# A minibinder on the strand edge of a sulfotransferase domain

The target, a sulfotransferase domain-containing protein from Sphingomonadales: MQEKAGLKVVWCLRHPGAFAESFLRKTEGFPFEDLASQPALLDMVGDDAEQVLVFARKRQSASMQAALLWRVVNGFAERHLLANPRTASVRQEEFIDAREDTAARLLAFVGGSRTPALRRFLADKFGSTEIDQGSGSYTSRDPRMAAEKWRVRLSPEDAAIVREMTGPLADRLGYGEDSWPR

The starting binder, 66 residues long: DDVDLDDADEIILIISADPEDPSKGIAAYVFYREDGRPRLVELASDGSPGERFLRAAELIERFHNR

Computed backbone of the complex, before any changes:
């Protein structure tokens, strides 16, 4: 009579274009050599391991780095988490479009008596950060504008690189052809 | 240096590509209950990107798939 439930996982994801735009704005690059130096991680990275080794050896463009990092993290989650019934995924875009319904689904998944604190944490960390401020800011009343800024900020050239490198996985994760600009 | 979850109940791992600092790679937070009290900790918050990734993956393997 075992009462031990396994770990429950909430996997938060976002469009690879949105991730790349944020990457380009916030960082000079990612240290792929740190991933490459850990054999256990290379095993977990799977088919992406060869490109991780290439990127560790020779610096690539920021858009290529963002694309590979997104693919490594979300490819790991797909392989290890997606089919397990103790995993729920949530998209950042869902928090913006249907915040209350998304939060209710996640809280039903986790169960128990921790709902207010967990709901606030998820909304703060993985939902829109600017929408609930309440002041007359530039985008305070239009959450879709906040979620869509990457579509104008990410250059067509960078978007094409990210789309090419992430496309197959992005399609499987629900970010199909119609989710990209043009 | 990481949380000791041997006595914890209702363990929830929350993971993503890092929303605040993409150069860190992955963000992982553990929400759990210990002695009836809710706790929240970020895994390897000061660690290297590889360490953060590895610790999330090890937690998943230890509890989720076994």
């Amino acid at each position: 009579m075992q009462e031990k439930a396994g770990l429950k996982v909430v996997w938060c994801l976002r469009h690879p274009g949105a991730f790349a735009e944020s990457f380009l704005r916030k960082t000079e690059g990612f240290p792929f050599e740190d991933l490459a130096s850990q054999p256990a991680l290379l095993d977990m990275v799977g088919d992406d391991a060869e490109q991780v080794l290439v990127f560790a050896r020779k610096r690539q463009s920021a858009s290529m780095q963002a694309a590979l990092l997104w693919r490594v993290v979300n490819g790991f989650a797909e392989r290890h988490l997606l089919a397990n019934p103790r995993t729920a995924s949530v998209r950042q875009e869902e928090f913006i479009d249907a915040r209350e319904d998304t939060a209710a689904r996640l809280l039903a998944f986790v169960g128990g008596s921790r709902t207010p604190a967990l709901r606030r944490f998820l909304a703060d960390k993985f939902g829109s950060t600017e929408i609930d401020q309440g002041s007359g800011s530039y985008t305070s009343r239009d959450p879709r504008m906040a979620a869509e800024k990457w579509r104008v900020r990410l250059s067509p050239e960078d978007a094409a690189i990210v789309r090419e490198m992430t496309g197959p996985l992005a399609d499987r994760l629900g970010y199909g052809e119609d989710s990209w600009p043009r | 240096d990481d949380v000791d979850l041997d006595d914890a109940d209702e363990i929830i791992l929350i993971i993503s590509a890092d929303p605040e600092d993409p150069s860190k790679g992955i963000a992982a937070y553990v929400f759990y209950r210990e002695d009836g009290r809710p706790r929240l900790v970020e895994l390897a918050s000061d660690g290297s990107p590889g360490e953060r990734f590895l610790r999330a993956a090890e937690l998943i393997e230890r509890f989720h798939n076994r």

The binder's first strand pairs with the target's Lys8 to Cys12 through backbone hydrogen bonds. On one side, its strands meet a largely hydrophobic patch that includes target Val110, Phe121 and Phe126. On the other, its helix runs from target Phe30 past Phe76 to Leu7, while a binder loop rests near target Phe19, Phe23 and Lys26.

Every structure here is computed, and every effect comes from a prediction of the interface, with nothing measured. Each mutant is built on and compared with the baseline, the best design so far.

## The loops around the first strand

With Glu10→Ala, Pro22→Lys and Leu54→Met, the binder's predicted hold on the target loosens greatly. The mutant has no reliable pose, so only the old contacts can guide us. Loop residue Glu10 forms a salt bridge with target Arg114, Pro22 nestles against target Phe19, Phe23 and Lys26, and helical Leu54 only grazes the target. A lost charge pair or a lysine beside target Lys26 could be costly, but the edits cannot be separated.

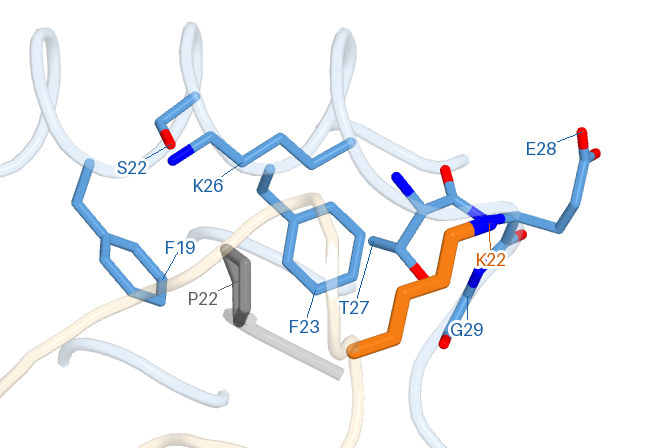
Pro22→Lys overlaid on the earlier pose near target Phe19, Phe23 and Lys26, with the old side chain gray, the new one orange and target residues blue. The close-ups each come from a single predicted structure, whose polar contacts are dashed; the text follows the consensus of the predictions, so the two can differ.

Versus the baseline, the mutant carrying Glu10→Phe and Phe63→Asn is predicted to be much the weaker binder. Phe10 finds no lasting contact to replace the salt bridge. At the helix end, Asn63 still touches target Leu7, but neighboring His64 comes away from target Leu7, Val9 and Arg86. A small polar side chain may support this corner poorly, though either edit could be responsible.

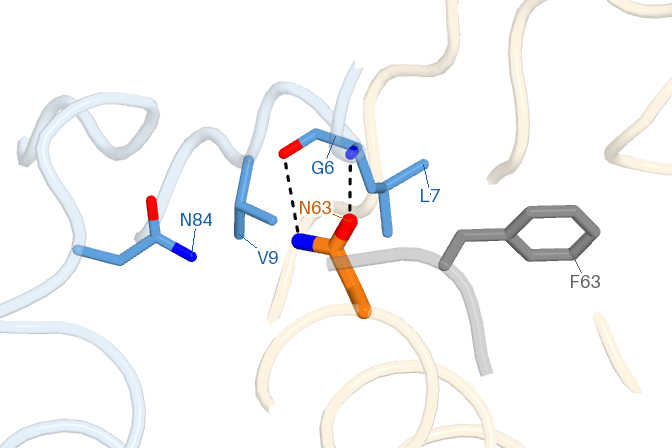
Phe63→Asn beside target Leu7, Val9 and Asn84.

The mutant with Ser23→Asp and Gly25→Leu is expected to bind far more weakly than the baseline. In the baseline loop, Ser23 lies against target Thr27, and Gly25 skims target Phe30, Leu69 and Val73. The model cannot place the mutant with confidence. Glycine allows backbone angles that leucine resists, so loop strain is plausible, as is a cost from the added charge.

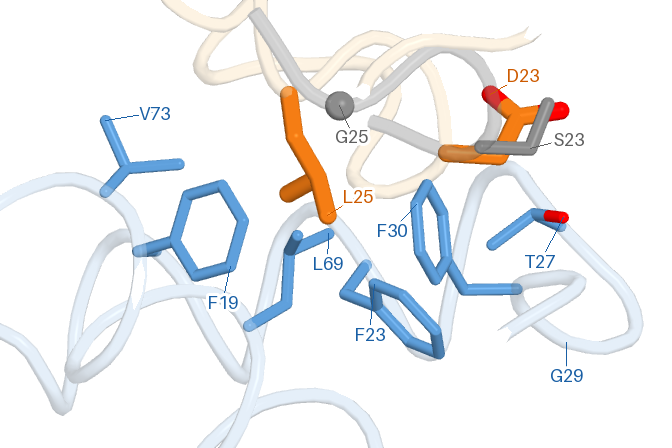
Ser23→Asp and Gly25→Leu overlaid on the earlier pose near target Thr27, Phe30, Leu69 and Val73.

With Pro22→Phe alone, the modelled grip loosens. The ring keeps proline's partners, target Phe19, Phe23 and Lys26, and also reaches Ser22 and Thr27. The contacts therefore do not explain the loss; perhaps proline matters because it stiffens the loop.

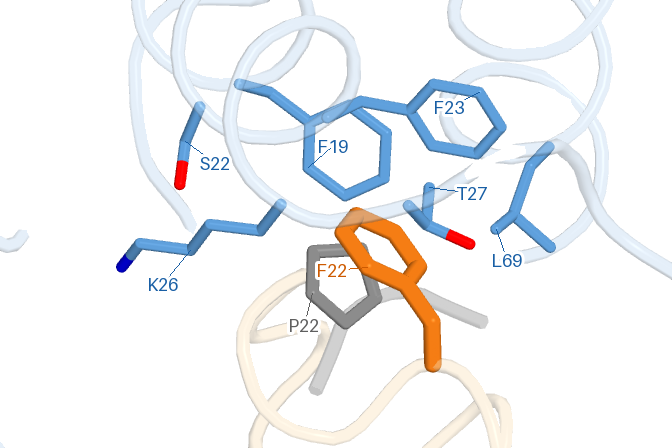
Pro22→Phe among target Phe19, Ser22, Phe23, Lys26 and Thr27.

Against the baseline, the Asp9→Glu mutant is probably about as good a binder. Asp9, in the N-terminal loop, has no persistent partner, and the longer glutamate merely brushes target Ala5. Keeping the same charge at a peripheral position seems to matter little. None of the edits so far is carried forward.

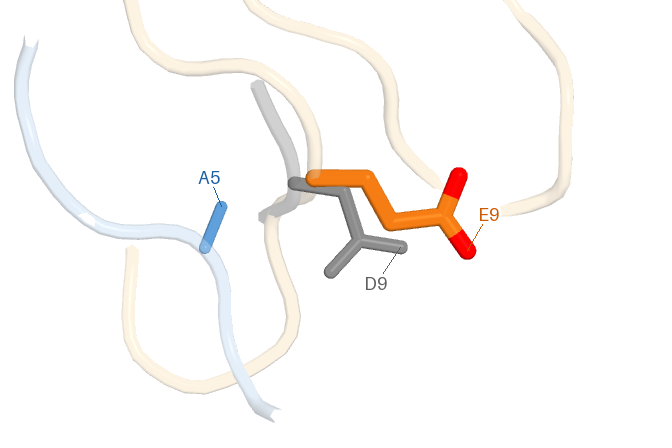
Asp9→Glu near target Ala5.

## The paired strand and the N-terminal loop

Combining Ile12→Glu, Leu13→Val and Ile15→His gives a far weaker predicted binder than the baseline. All three sit in the paired strand. Ile12 packs against target Val110 and Arg114, Leu13 against Leu7 and Val9, and Ile15 against Trp11; the latter two also supply backbone hydrogen bonds. No dependable pose emerges. Polar groups probably suit these greasy surroundings badly, although no single edit can be blamed.

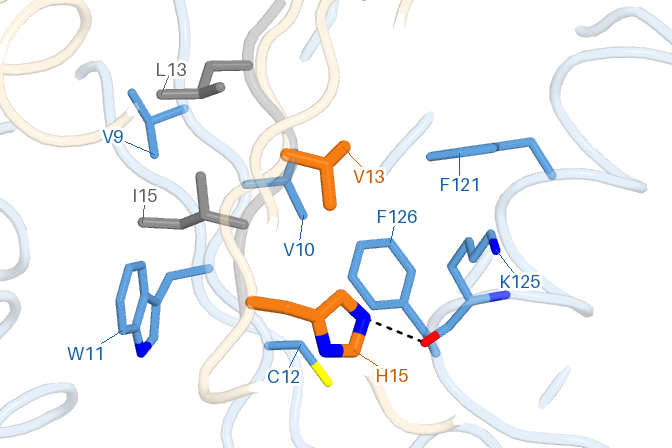
Ile15→His and Leu13→Val, shown with target Val9, Val10, Trp11 and Cys12.

With Leu13→Val, Pro49→His and Phe63→Asn, the computed hold slackens sharply. Val13 keeps its backbone bonds to target Lys8 and Val10 but no longer reaches Val9. His49, at the helix start, retains proline's contacts with target Phe30 and Pro31, yet adjacent Ser48 loses its hydrogen bond to target Asp34. Asn63 stays on target Leu7, while His64 again leaves Leu7 and Val9. That repeat casts suspicion on Asn63 without isolating it.

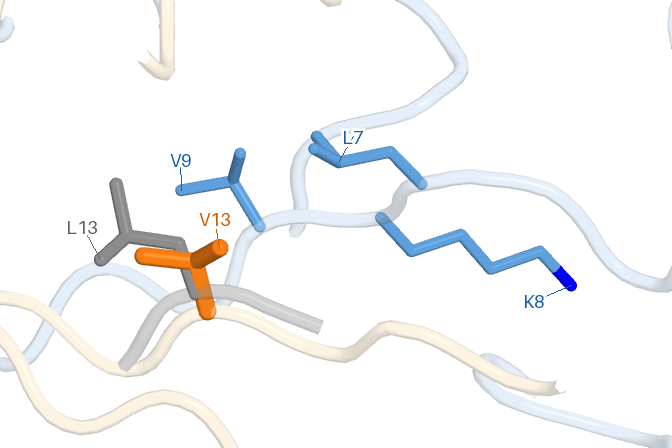
Leu13→Val beside target Leu7, Lys8 and Val9.

Compared with the baseline, the Ile12→Val mutant is likely to bind about equally well. Valine gives up contact with target Arg114 but stays on Val110. It is still hydrophobic and β-branched, which apparently suffices at this strand position. The baseline keeps Ile12.

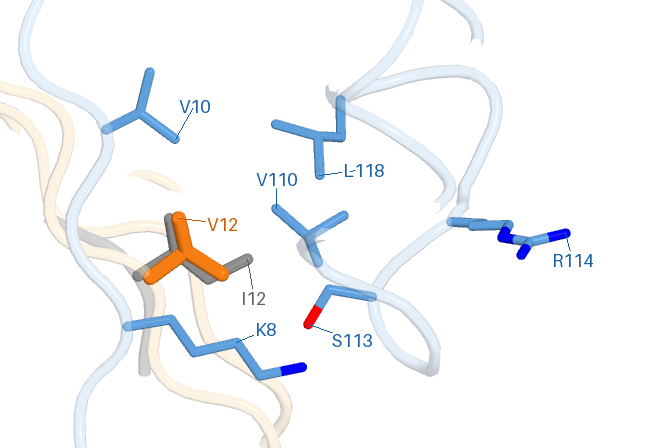
Ile12→Val near target Val110 and Arg114.

The Asp6→Glu mutant is a stronger predicted binder than the baseline. Asp6, in the N-terminal loop, has no stable contact, whereas Glu6 hydrogen-bonds to target Lys4. The bond uses the binder's backbone, so the longer side chain may help indirectly, by shifting the loop. Glu6 joins the baseline.

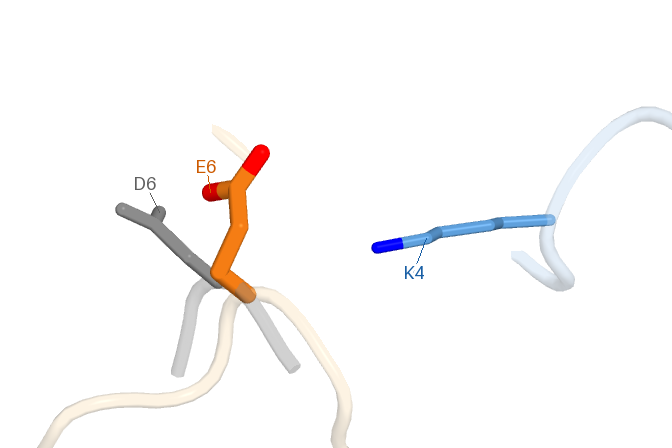
Asp6→Glu beside target Lys4.

## The hydrophobic patch and the helix end

With Ser16→Phe, Pro22→Asp and Ser23→His, the binder's hold is predicted to weaken. At the strand's end, Ser16 touches target Phe126, and Phe16 adds Cys12 and Lys125. However, Asp22 abandons proline's contacts with target Phe19, Phe23 and Lys26, and His23 finds no regular partner where serine had only a light touch. Binder Ala17 also loses its backbone bond to target Cys12. The loop edits may outweigh any benefit from the new ring.

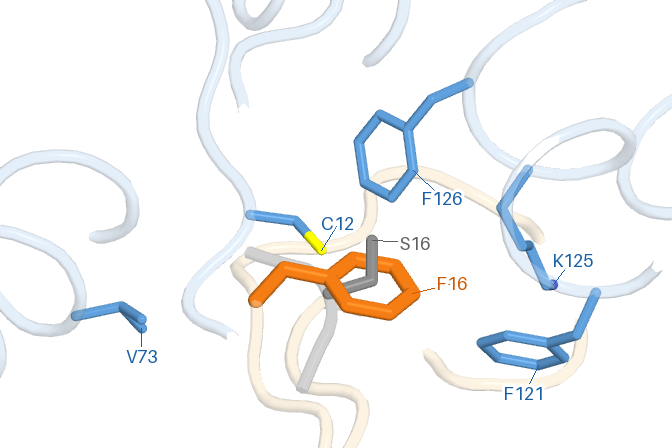
Ser16→Phe near target Cys12, Lys125 and Phe126.

Versus the baseline, the Ser16→Pro mutant is probably a far weaker binder. Serine rests on target Phe126, while the proline version has no trustworthy pose. Proline lacks a backbone NH and constrains the chain, so it likely distorts the strand right beside Ile15, which pairs with the target.

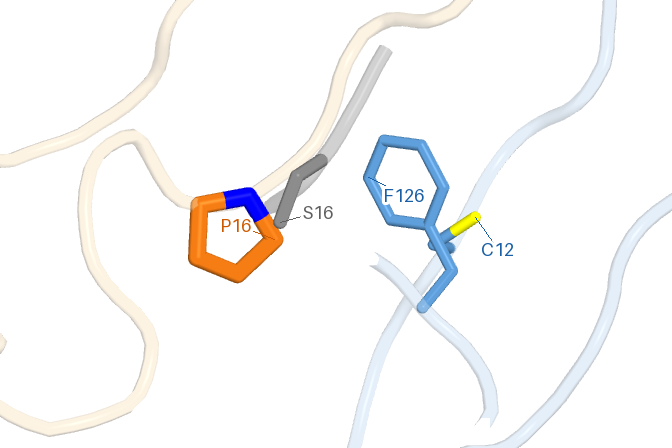
Ser16→Pro overlaid on the earlier pose near target Cys12 and Phe126.

The Ile12→Thr mutant binds less well than the baseline in the prediction. Isoleucine packs against target Lys8 and Val110, which threonine only grazes, and Ala17 again loses its bond to target Cys12. Threonine is close in shape to the tolerated valine, so its polar hydroxyl is the likely problem. The baseline remains the Glu6 design.

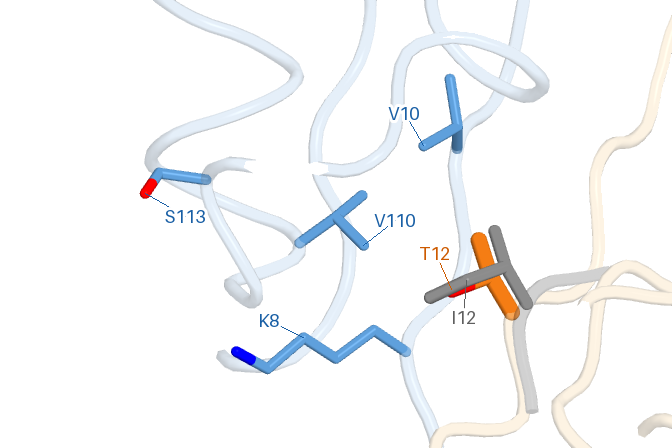
Ile12→Thr near target Lys8, Val10 and Val110.

With Ile14→Phe, Ser16→Phe and Asp18→Gln, the predicted hold tightens. In the strand, Phe14 keeps target Val10, Phe121 and Leu122 and trades Phe126 for Leu118. Phe16 covers target Phe126 as serine did and extends to Cys12, Phe121 and Lys125. In the loop, Gln18 replaces a salt bridge to target Arg14 with a hydrogen bond to that residue's backbone, and also meets target Phe19 and Trp70. The rings plausibly fill the patch more completely, but the credit belongs to the set, and all three edits enter the baseline.

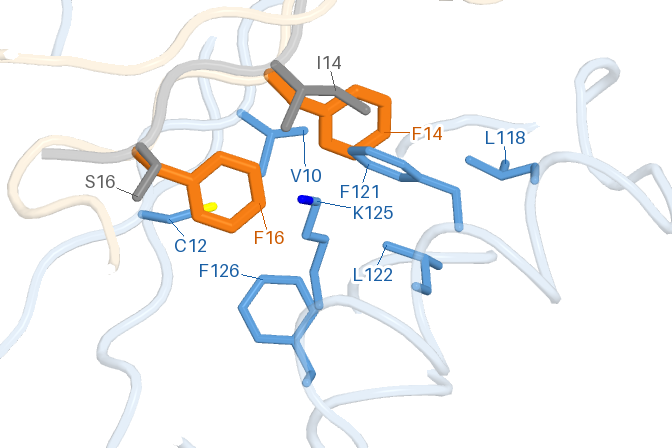
Ile14→Phe and Ser16→Phe among target Val10, Leu118, Phe121, Leu122 and Phe126.

Relative to this baseline, the mutant with Phe63→Tyr and His64→Met is probably the stronger binder. Tyr63 keeps a ring on target Leu7 and gains a backbone hydrogen bond with it. Just past the helix, Met64 gives up histidine's hydrogen bonds to target Asn84 and Thr87 and its contact with Leu7. It remains against Val9, Asn84 and Arg86 and newly reaches Leu81. Elsewhere, binder Asp7 forms a salt bridge with target Lys4. Nonpolar packing may be worth more here than the lost polar bonds, and the two edits are carried forward together.

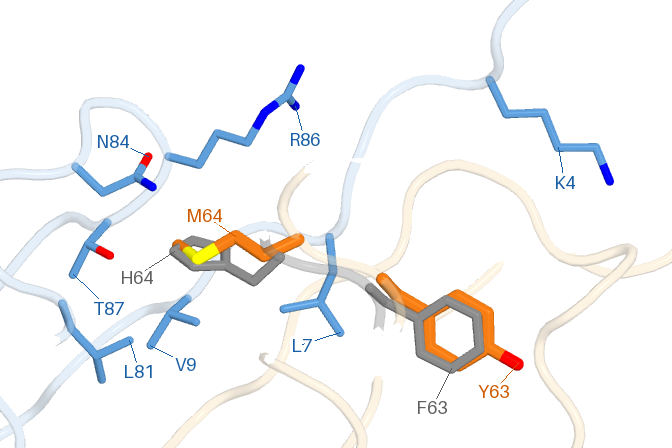
His64→Met and Phe63→Tyr near target Leu7, Val9, Leu81, Asn84 and Arg86.

The Phe16→Ile mutant is a much weaker predicted binder than the baseline. The ring's packing against target Cys12, Phe121, Lys125 and Phe126 disappears. Ile16 instead makes the backbone bonds to target Val10 and Cys12 that belonged to Ile15, while Leu13 moves onto target Val110 and Ile12 leaves it. This suggests that the strand has slipped by one residue, so hydrophobicity alone seems insufficient here. Phe16 stays.

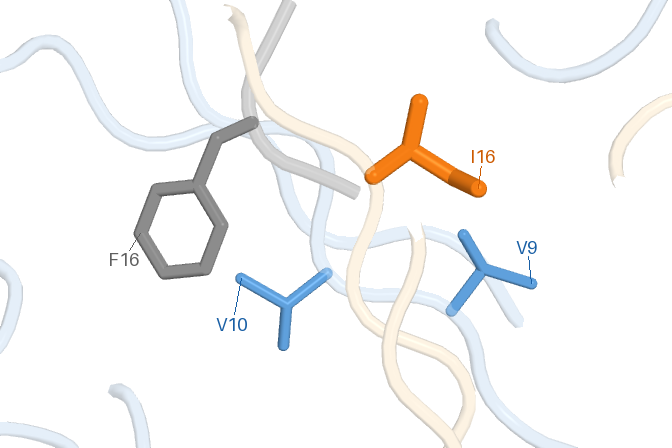
Phe16→Ile with the old binder overlaid on the new pose, near target Val9 and Val10.

## What this target asks of a binder

The best design carries Asp6→Glu, Ile14→Phe, Ser16→Phe, Asp18→Gln, Phe63→Tyr and His64→Met. Its interface is modelled with confidence, and it is predicted to bind far better than the starting design.

Its sequence: DDVDLEDADEIILFIFAQPEDPSKGIAAYVFYREDGRPRLVELASDGSPGERFLRAAELIERYMNR

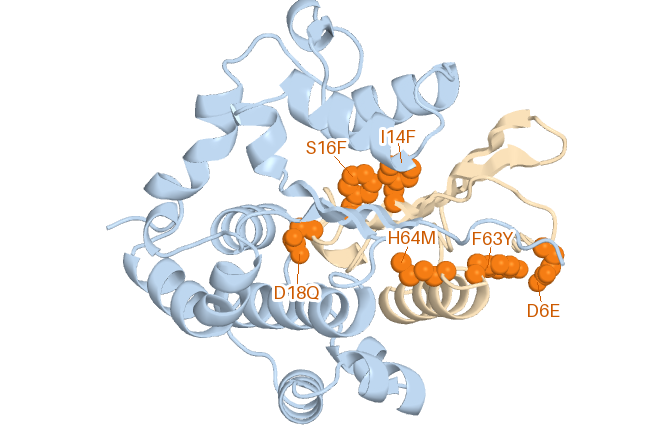
The final complex, with the target pale blue, the binder pale orange and side chains that differ from the start as orange spheres.

The predictions favor a binder strand paired in register with target Lys8 to Cys12, with Leu13 and Ile15 retained and a nonpolar isoleucine or valine at position 12 against target Val110. They favor phenylalanines at binder positions 14 and 16 over the patch around target Phe121, as a set with Gln18 beside target Arg14.

At the helix end, they favor an aromatic residue at position 63 on target Leu7, together with Met64 against target Val9 and Leu81. In the loops, they prefer Glu6 near target Lys4 and Pro22 against target Phe19 and Phe23. The binder's Phe53 and Leu54 add packing on target Leu41 and Met44, though neither is tested alone.

The predictions argue against proline or isoleucine at position 16, a polar residue at 12, and replacing Pro22. With less certainty, since these edits come only in combinations, they also discourage Val13, His15, Asn63, and changes to Glu10, Ser23, Gly25 or Pro49.